# Side-chain changes in a nanobody against a biotin/lipoyl attachment domain

The target is a biotin/lipoyl attachment domain-containing protein from Actinomycetes.

Target sequence: MRHEVVAELPGNIWKIEVEPGARVEPGHCLLVMETMKMEIPVHAETAALVAEVRVAPGDQVAAGDVLVVLAP

Starting nanobody, numbered sequentially along the chain: DVQLVESGGGLVQPGGSLRLSCAASESIAGIRYLAWYRQGPGEQRELVAVIPSVGTPSYADSVKGRFTISRDNAKNMVYLLMSNLRPEDTAVYYCNRLNGSPWGQGTQVTVSS

In silico complex, binder last:
């Protein structure tokens, strides 16, 4: 089942740490956001394949925006 | 919704230490991000520290190296260990989920000589 990793808060995308096709494990950093003056790494919660990266460095996102799509 | 209650605030001298506690009404093990915020006099609430369920905590630049967030899933507790406190750390401190509501009452930390 595909799983959407969404932004928890509005913020800016600082950098992307994965590419489509990469295999990730729990704790693997997918990307780093800047929100409320903090850099917040967004981690994979489960083992998965990165199906899509929906954002790029410099993008502004709102809470609920899809950042990364993961597939089992 | 999980209820989060802050405690452990107080009056401390500059350079002092204080540990804040946050008690959850139910299991926090499934909560992806837990956070401490603070709101100083006449200021907007700001994010201070974030602890994920998996991975390393994040901190505001103003507190890096001085504050440590931790979580104890077995006790349903979130902690903020504050060291080398400064007058500018004076604020009401709140614990919440990163995108959470409602806010608790907070716990007052006052750093003054």
């Amino acid at each position: 089942m595909r799983h959407e990793v969404v932004a928890e808060l509005p913020g800016n995308i600082w950098k992307i740490e994965v590419e489509p096709g990469a295999r990730v494990e729990p704790g693997h950093c997918l990307l780093v956001m800047e929100t409320m003056k903090m850099e917040i790494p967004v981690h994979a919660e489960t083992a998965a394949l990165v199906a899509e990266v929906r954002v790029a460095p410099g993008d502004q996102v709102a809470a609920g925006d899809v950042l990364v799509v993961l597939a089992p | 919704d999980v209820q989060l209650v802050e405690s452990g605030g107080g009056l401390v001298q500059p350079g002092g230490s204080l540990r804040l506690s946050c008690a959850a009404s139910e299991s926090i093990a499934g909560i992806r991000y837990l956070a401490w915020y603070r709101q100083g006099p006449g200021e907007q609430r700001e994010l201070v520290a974030v602890i994920p369920s998996v991975g390393t905590p994040s901190y505001a630049d103003s507190v890096k190296g001085r504050f440590t967030i931790s979580r104890d899933n077995a006790k349903n507790m979130v902690y903020l260990l504050m060291s080398n406190l400064r007058p500018e750390d004076t604020a009401v401190y709140y614990c919440n989920r990163l995108n959470g509501s409602p806010w608790g009452q907070g716990t007052q930390v006052t750093v003054s000589s």

All structures are predicted, and every binding outcome is computed from their interfaces rather than measured.

## 1. R32K and V54I

The starting nanobody is the first reference, the best design so far. Its R32, in CDR1, forms a salt bridge with target E8 and lies against E45. Its V54, in CDR2, contacts target P26 and E45 and makes a backbone hydrogen bond to H43.

With R32K and V54I together, predicted binding is essentially unchanged, and the reference stays. K32 keeps the salt bridge but leaves target E45, while I54 additionally reaches target G27. Both changes appear to preserve the main chemistry.

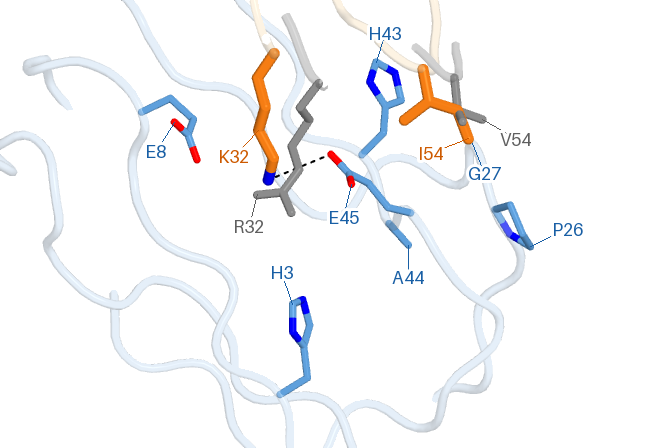
R32K and V54I near target E8, P26, G27, H43 and E45, with old side chains gray, new ones orange and target residues blue. Only one of the repeated predictions is pictured each time, with dashes for its possible hydrogen bonds; the discussion ignores those that don't recur across predictions.

## 2. T56V

Binder T56, in CDR2, only grazes target H43, and T56V swaps its hydroxyl for a methyl group. The predicted effect is neutral, and the change is not kept. V56 remains peripheral, although binder N99 now meets target L9.

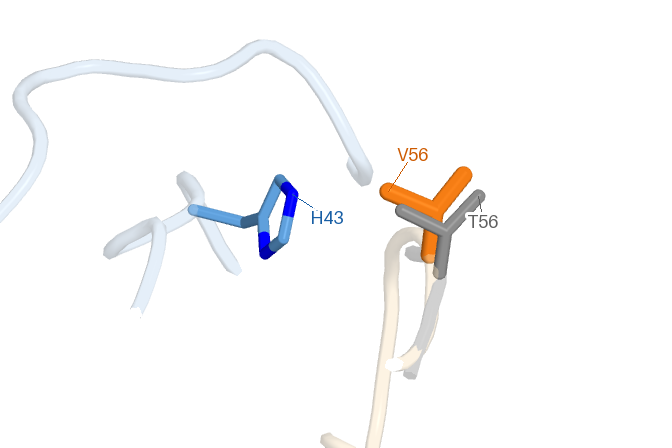
T56V beside target H43.

## 3. V50L and G55Y

This candidate enlarges two CDR2 residues: V50, which rests on target M38, and G55, which skims target H43. It is predicted to bind more weakly and is set aside. No reliable binding pose emerges, so contacts cannot show which change is responsible.

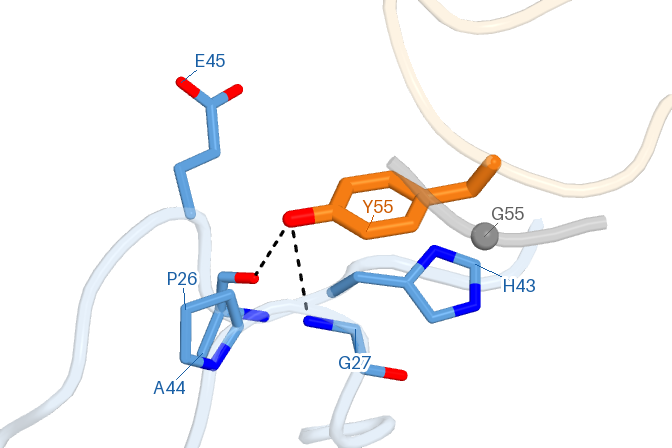
G55Y near target P26, G27, H43 and E45.

## 4. S53N

In CDR2, S53 hydrogen-bonds to target E45, and S53N replaces its hydroxyl with a larger amide. Predicted binding is improved, and this candidate becomes the reference. N53 makes only marginal contact with target E45, while binder N99 gains contact with target L9. That contact also appears in candidate 2 without benefit, leaving the gain unexplained.

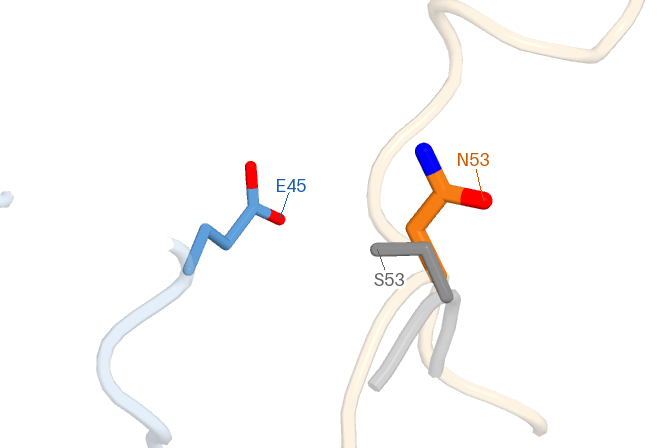
S53N beside target E45.

## 5. Y33F

Y33F removes the hydroxyl from a CDR1 ring that lies against target E8. The candidate is predicted to bind more tightly, and F33 joins N53 in the reference. The ring retains target E8 and adds I40 and V42. Without a polar group to accommodate, it probably settles more easily onto these hydrophobic strand residues.

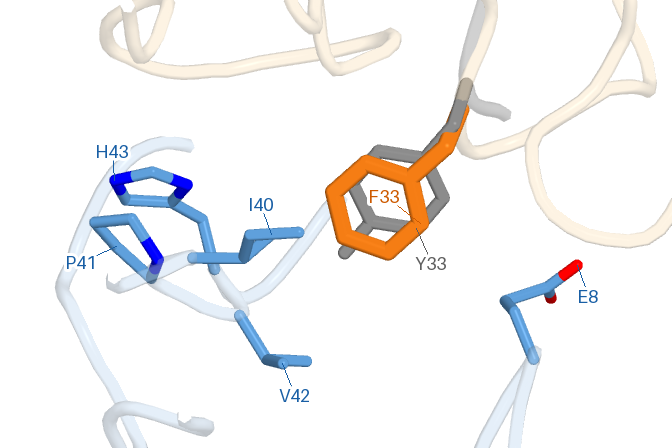
Y33F among target E8, I40, P41 and V42.

## 6. G55Y

G55Y, now alone, places an aromatic ring where the CDR2 glycine lightly touches target H43. The predicted effect is strongly negative, so glycine stays. Y55 hardly engages the target, and neighboring V54 loses its contacts with target P26 and E45 and its backbone hydrogen bond to H43. The loop may need glycine's small size or backbone freedom.

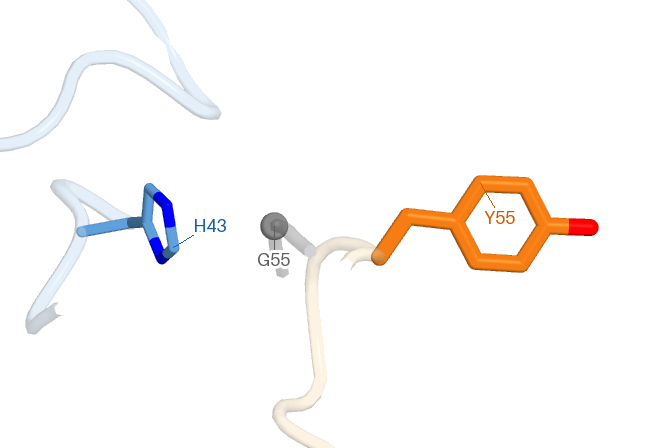
G55Y beside target H43.

## 7. V54I

V54I adds a carbon to the CDR2 residue that sits against target P26 and E45 and makes the backbone hydrogen bond to H43. Predicted binding is about the same, and valine is retained. I54 preserves these interactions and extends to target G27, suggesting room for extra bulk but little reward for it.

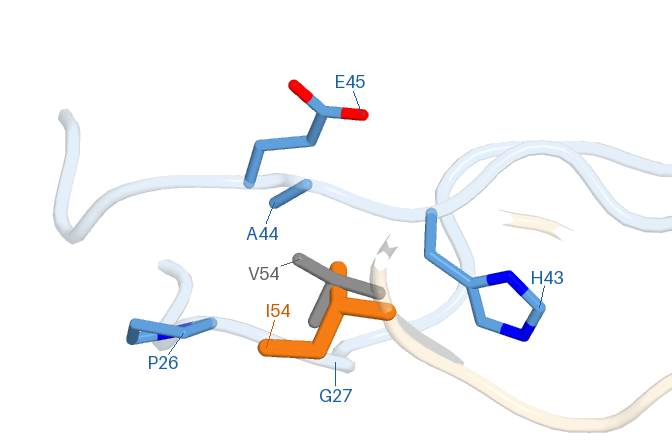
V54I near target P26, G27, H43 and E45.

## 8. N99K and S101G

Both changes fall in CDR3, where N99 contacts target L9 and S101 has no persistent partner. The predicted effect is positive, and the pair enters the reference. K99 lies against target E8, binder R32 gives up its packing there, and G101 stays clear of the target. A positive charge near the glutamate plausibly helps, but no salt bridge is seen and neither change is tested alone.

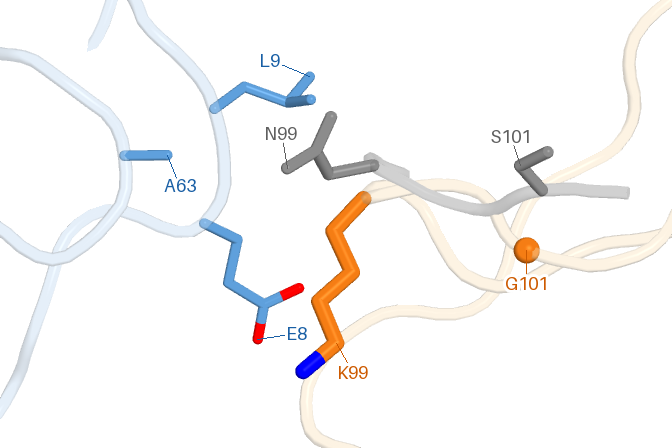
N99K and S101G with target E8, L9 and A63.

## 9. V54I and T56V

These changes make CDR2 more hydrophobic at V54, which engages target P26, H43 and E45, and at T56, which brushes H43. Predicted binding is effectively unchanged, and neither is adopted. I54 reproduces valine's interactions, and V56 only skirts target P41 and H43, probably burying little extra surface.

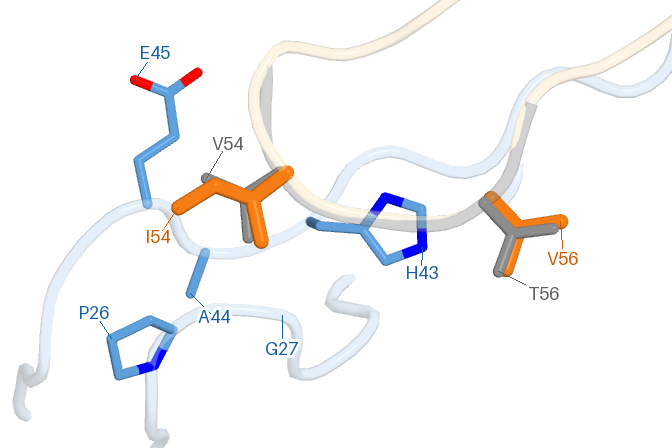
V54I and T56V near target P26, H43 and E45.

## 10. P52A and V54I

In CDR2, P52 makes faint contact with target H43, while V54 has its backbone hydrogen bond to H43 and touches P26 and E45. Combining P52A with V54I reduces predicted binding, and the reference stands. A52 has no lasting target contact, and I54 reaches target G27 but loses the hydrogen bond. Since V54I alone is neutral, the likely cause is the loss of proline's constraint on the loop.

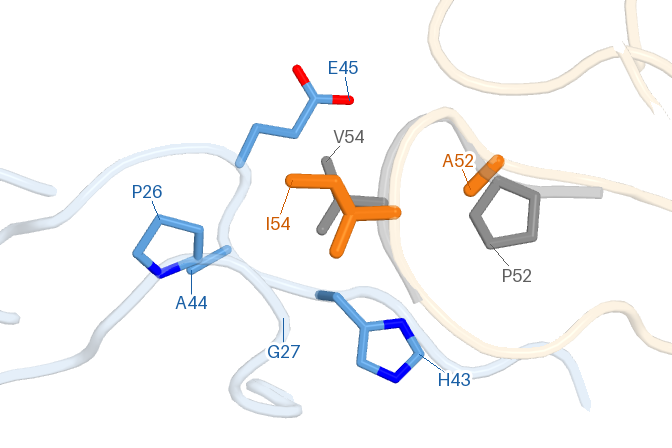
P52A and V54I near target P26, G27, H43 and E45.

## 11. F33Y and G55D

F33Y restores the hydroxyl on the CDR1 ring that contacts target E8, I40 and V42, and G55D adds a carboxylate where CDR2 skims target H43. The candidate is predicted to bind much more weakly and is discarded.

Y33 hydrogen-bonds to the backbone of target P41 but leaves I40 and V42, and binder L98 also loses I40. D55 contacts and hydrogen-bonds to target H43, while binder V54 shifts from target P26 to G27 and loses its backbone bond to H43. The new polar interactions apparently fail to compensate, and both changes may contribute.

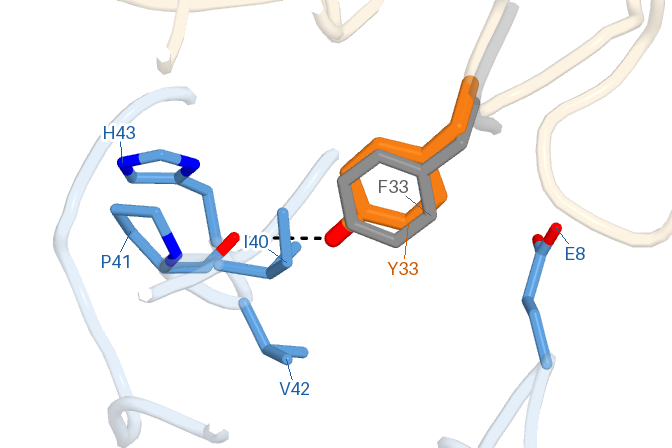
F33Y among target E8, I40, P41 and V42.

## 12. N53Y

N53Y puts a large ring at a CDR2 position that scarcely reaches target E45. The predicted effect is negative, so asparagine remains. Y53 packs against E45, and the contacts alone do not explain the decline. Partly shielding a carboxylate from water is one possible cost.

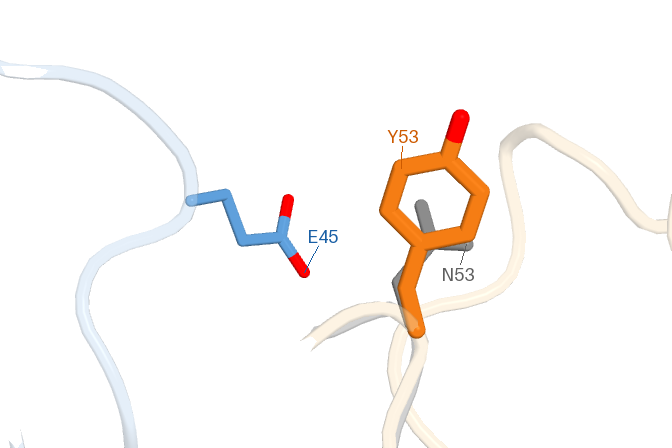
N53Y beside target E45.

## 13. G55L

G55L gives a branched hydrophobic side chain to the CDR2 glycine at the edge of target H43. Predicted binding is greatly reduced, and the change is dropped. L55 contacts target G27 and H43. Binder V54 now leans on H43 but loses its backbone hydrogen bond there, along with its contact with target P26. As with tyrosine and aspartate, the side chain seems to displace its neighbor.

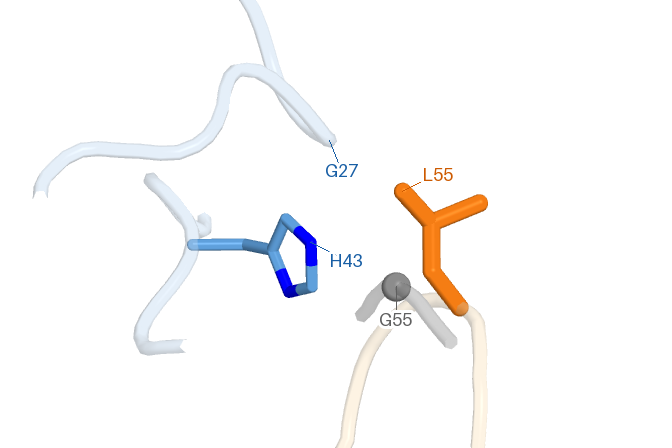
G55L beside target G27 and H43.

## 14. L98M

In the reference, L98 of CDR3 rests against target L9 and I40. With the unbranched, more flexible side chain of L98M, the nanobody is predicted to bind more weakly, and leucine is kept. M98 holds L9 but loses I40, although binder R32 and A60 gain contacts with target E8 and M38, respectively. Leucine's shape probably spans this hydrophobic patch better.

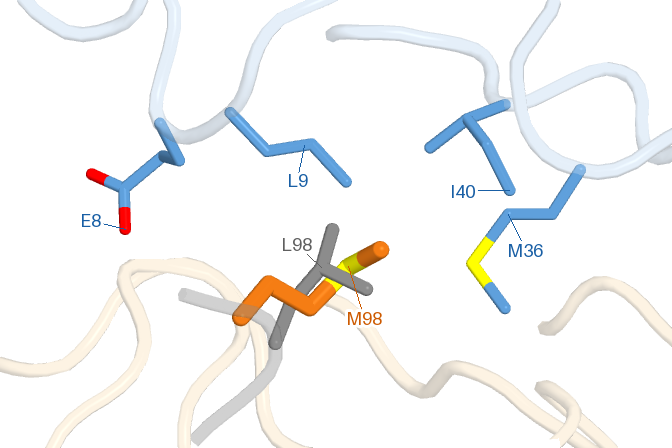
L98M among target E8, L9, M36 and I40.

## 15. K99P

K99P replaces the CDR3 lysine lying against target E8 with a rigid, uncharged residue. Predicted binding is reduced, and the reference keeps lysine. P99 contacts target L9 instead, binder R32 regains packing and a salt bridge with target E8, and binder F33 loses target V42. Either the missing charge or the restricted backbone could be responsible.

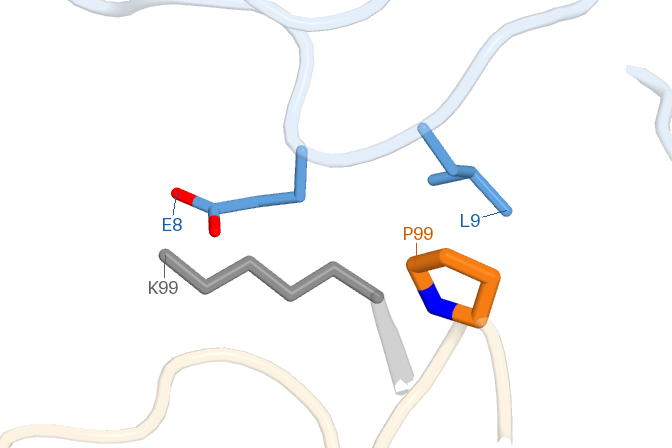
K99P beside target E8 and L9.

## 16. S58R and L98F

S58, in CDR2, hydrogen-bonds to the backbone of target E39, and L98, in CDR3, contacts target L9 and I40. Enlarging both through S58R and L98F has a strongly negative predicted effect, and neither is carried forward. The complex cannot be modelled with confidence. Crowding is plausible, but it cannot be assigned to either position.

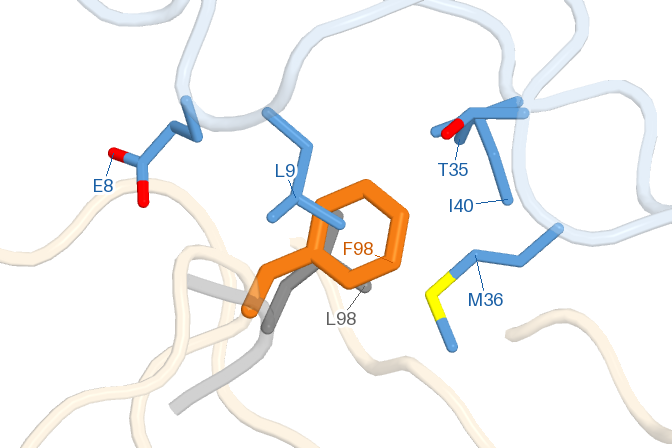
L98F near target L9, T35, M36 and I40.

## 17. V54I and G55Y

This candidate changes adjacent CDR2 residues: V54, which engages target P26, H43 and E45, and G55, which grazes H43. It is predicted to bind more weakly, leaving the reference in place. I54 contacts target P26, G27 and E45, and Y55 lies on H43, but the backbone hydrogen bond is again absent. The retained packing may explain why the decline is milder than for G55Y alone, although the references differ.

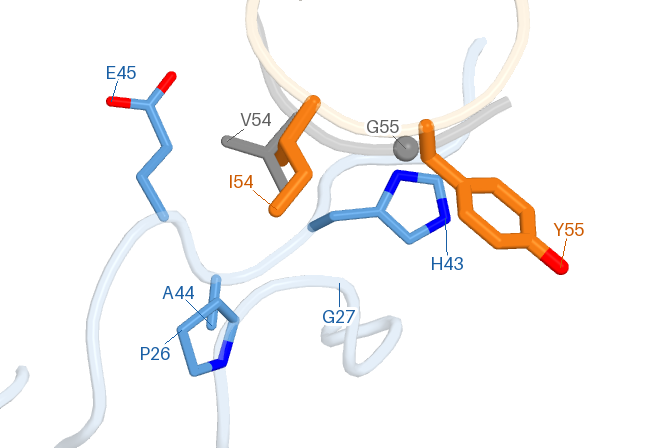
V54I and G55Y near target P26, G27, H43 and E45.

## 18. V50K

V50K introduces a long, charged side chain at a CDR2 position that contacts target I40 in the reference. Predicted binding is sharply reduced, and valine stays. No dependable pose is obtained, but burying a charge against this hydrophobic surface is a likely penalty.

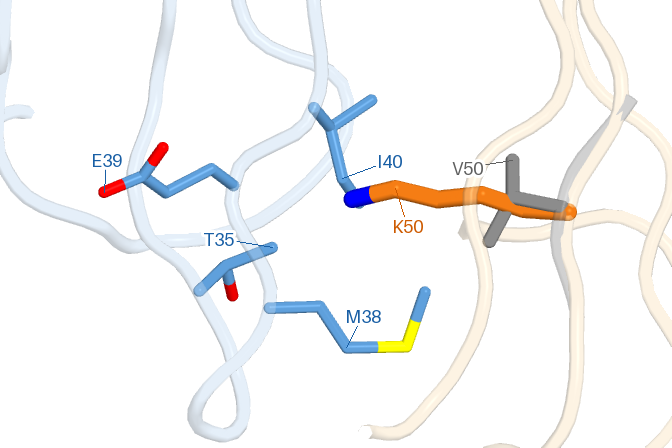
V50K laid onto the reference pose, near target T35, M38, E39 and I40.

## The final design and what the target favors

The best design is candidate 8, which carries Y33F, S53N, N99K and S101G. Its predicted binding is much improved over the start, and its interface is modelled with moderate confidence.

Final sequence: DVQLVESGGGLVQPGGSLRLSCAASESIAGIRFLAWYRQGPGEQRELVAVIPNVGTPSYADSVKGRFTISRDNAKNMVYLLMSNLRPEDTAVYYCNRLKGGPWGQGTQVTVSS

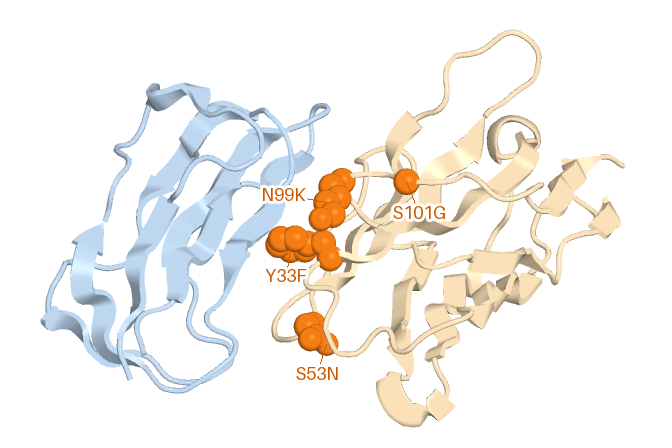
The final complex, with the target pale blue, the binder pale orange and side chains that differ from the start as orange spheres.

The predictions favor a closely fitted hydrophobic center. Binder F33, V50 and L98 converge on target I40, with F33 extending to V42 and L98 to L9. Phenylalanine is preferred to tyrosine at 33, leucine to methionine at 98, and compact valine to charged lysine at 50. Binder framework residues Y37 and L47, never varied, cover target M36, and L47 also reaches M38.

Polar residues surround this center in the model. Binder R32 forms a salt bridge with target E45 and a hydrogen bond to the backbone of H43, binder K99 lies by target E8, and binder S58 bonds to the backbone of target E39. At binder position 53, asparagine fares better than serine or tyrosine.

In CDR2, the predictions favor keeping P52 and especially G55, which appear to position residue 54 for its backbone hydrogen bond to target H43. Isoleucine at 54 and valine at 56 are tolerated without gain. The changes to avoid are a side chain at 55, a charge in the hydrophobic center, and any new contact made at the expense of that backbone bond.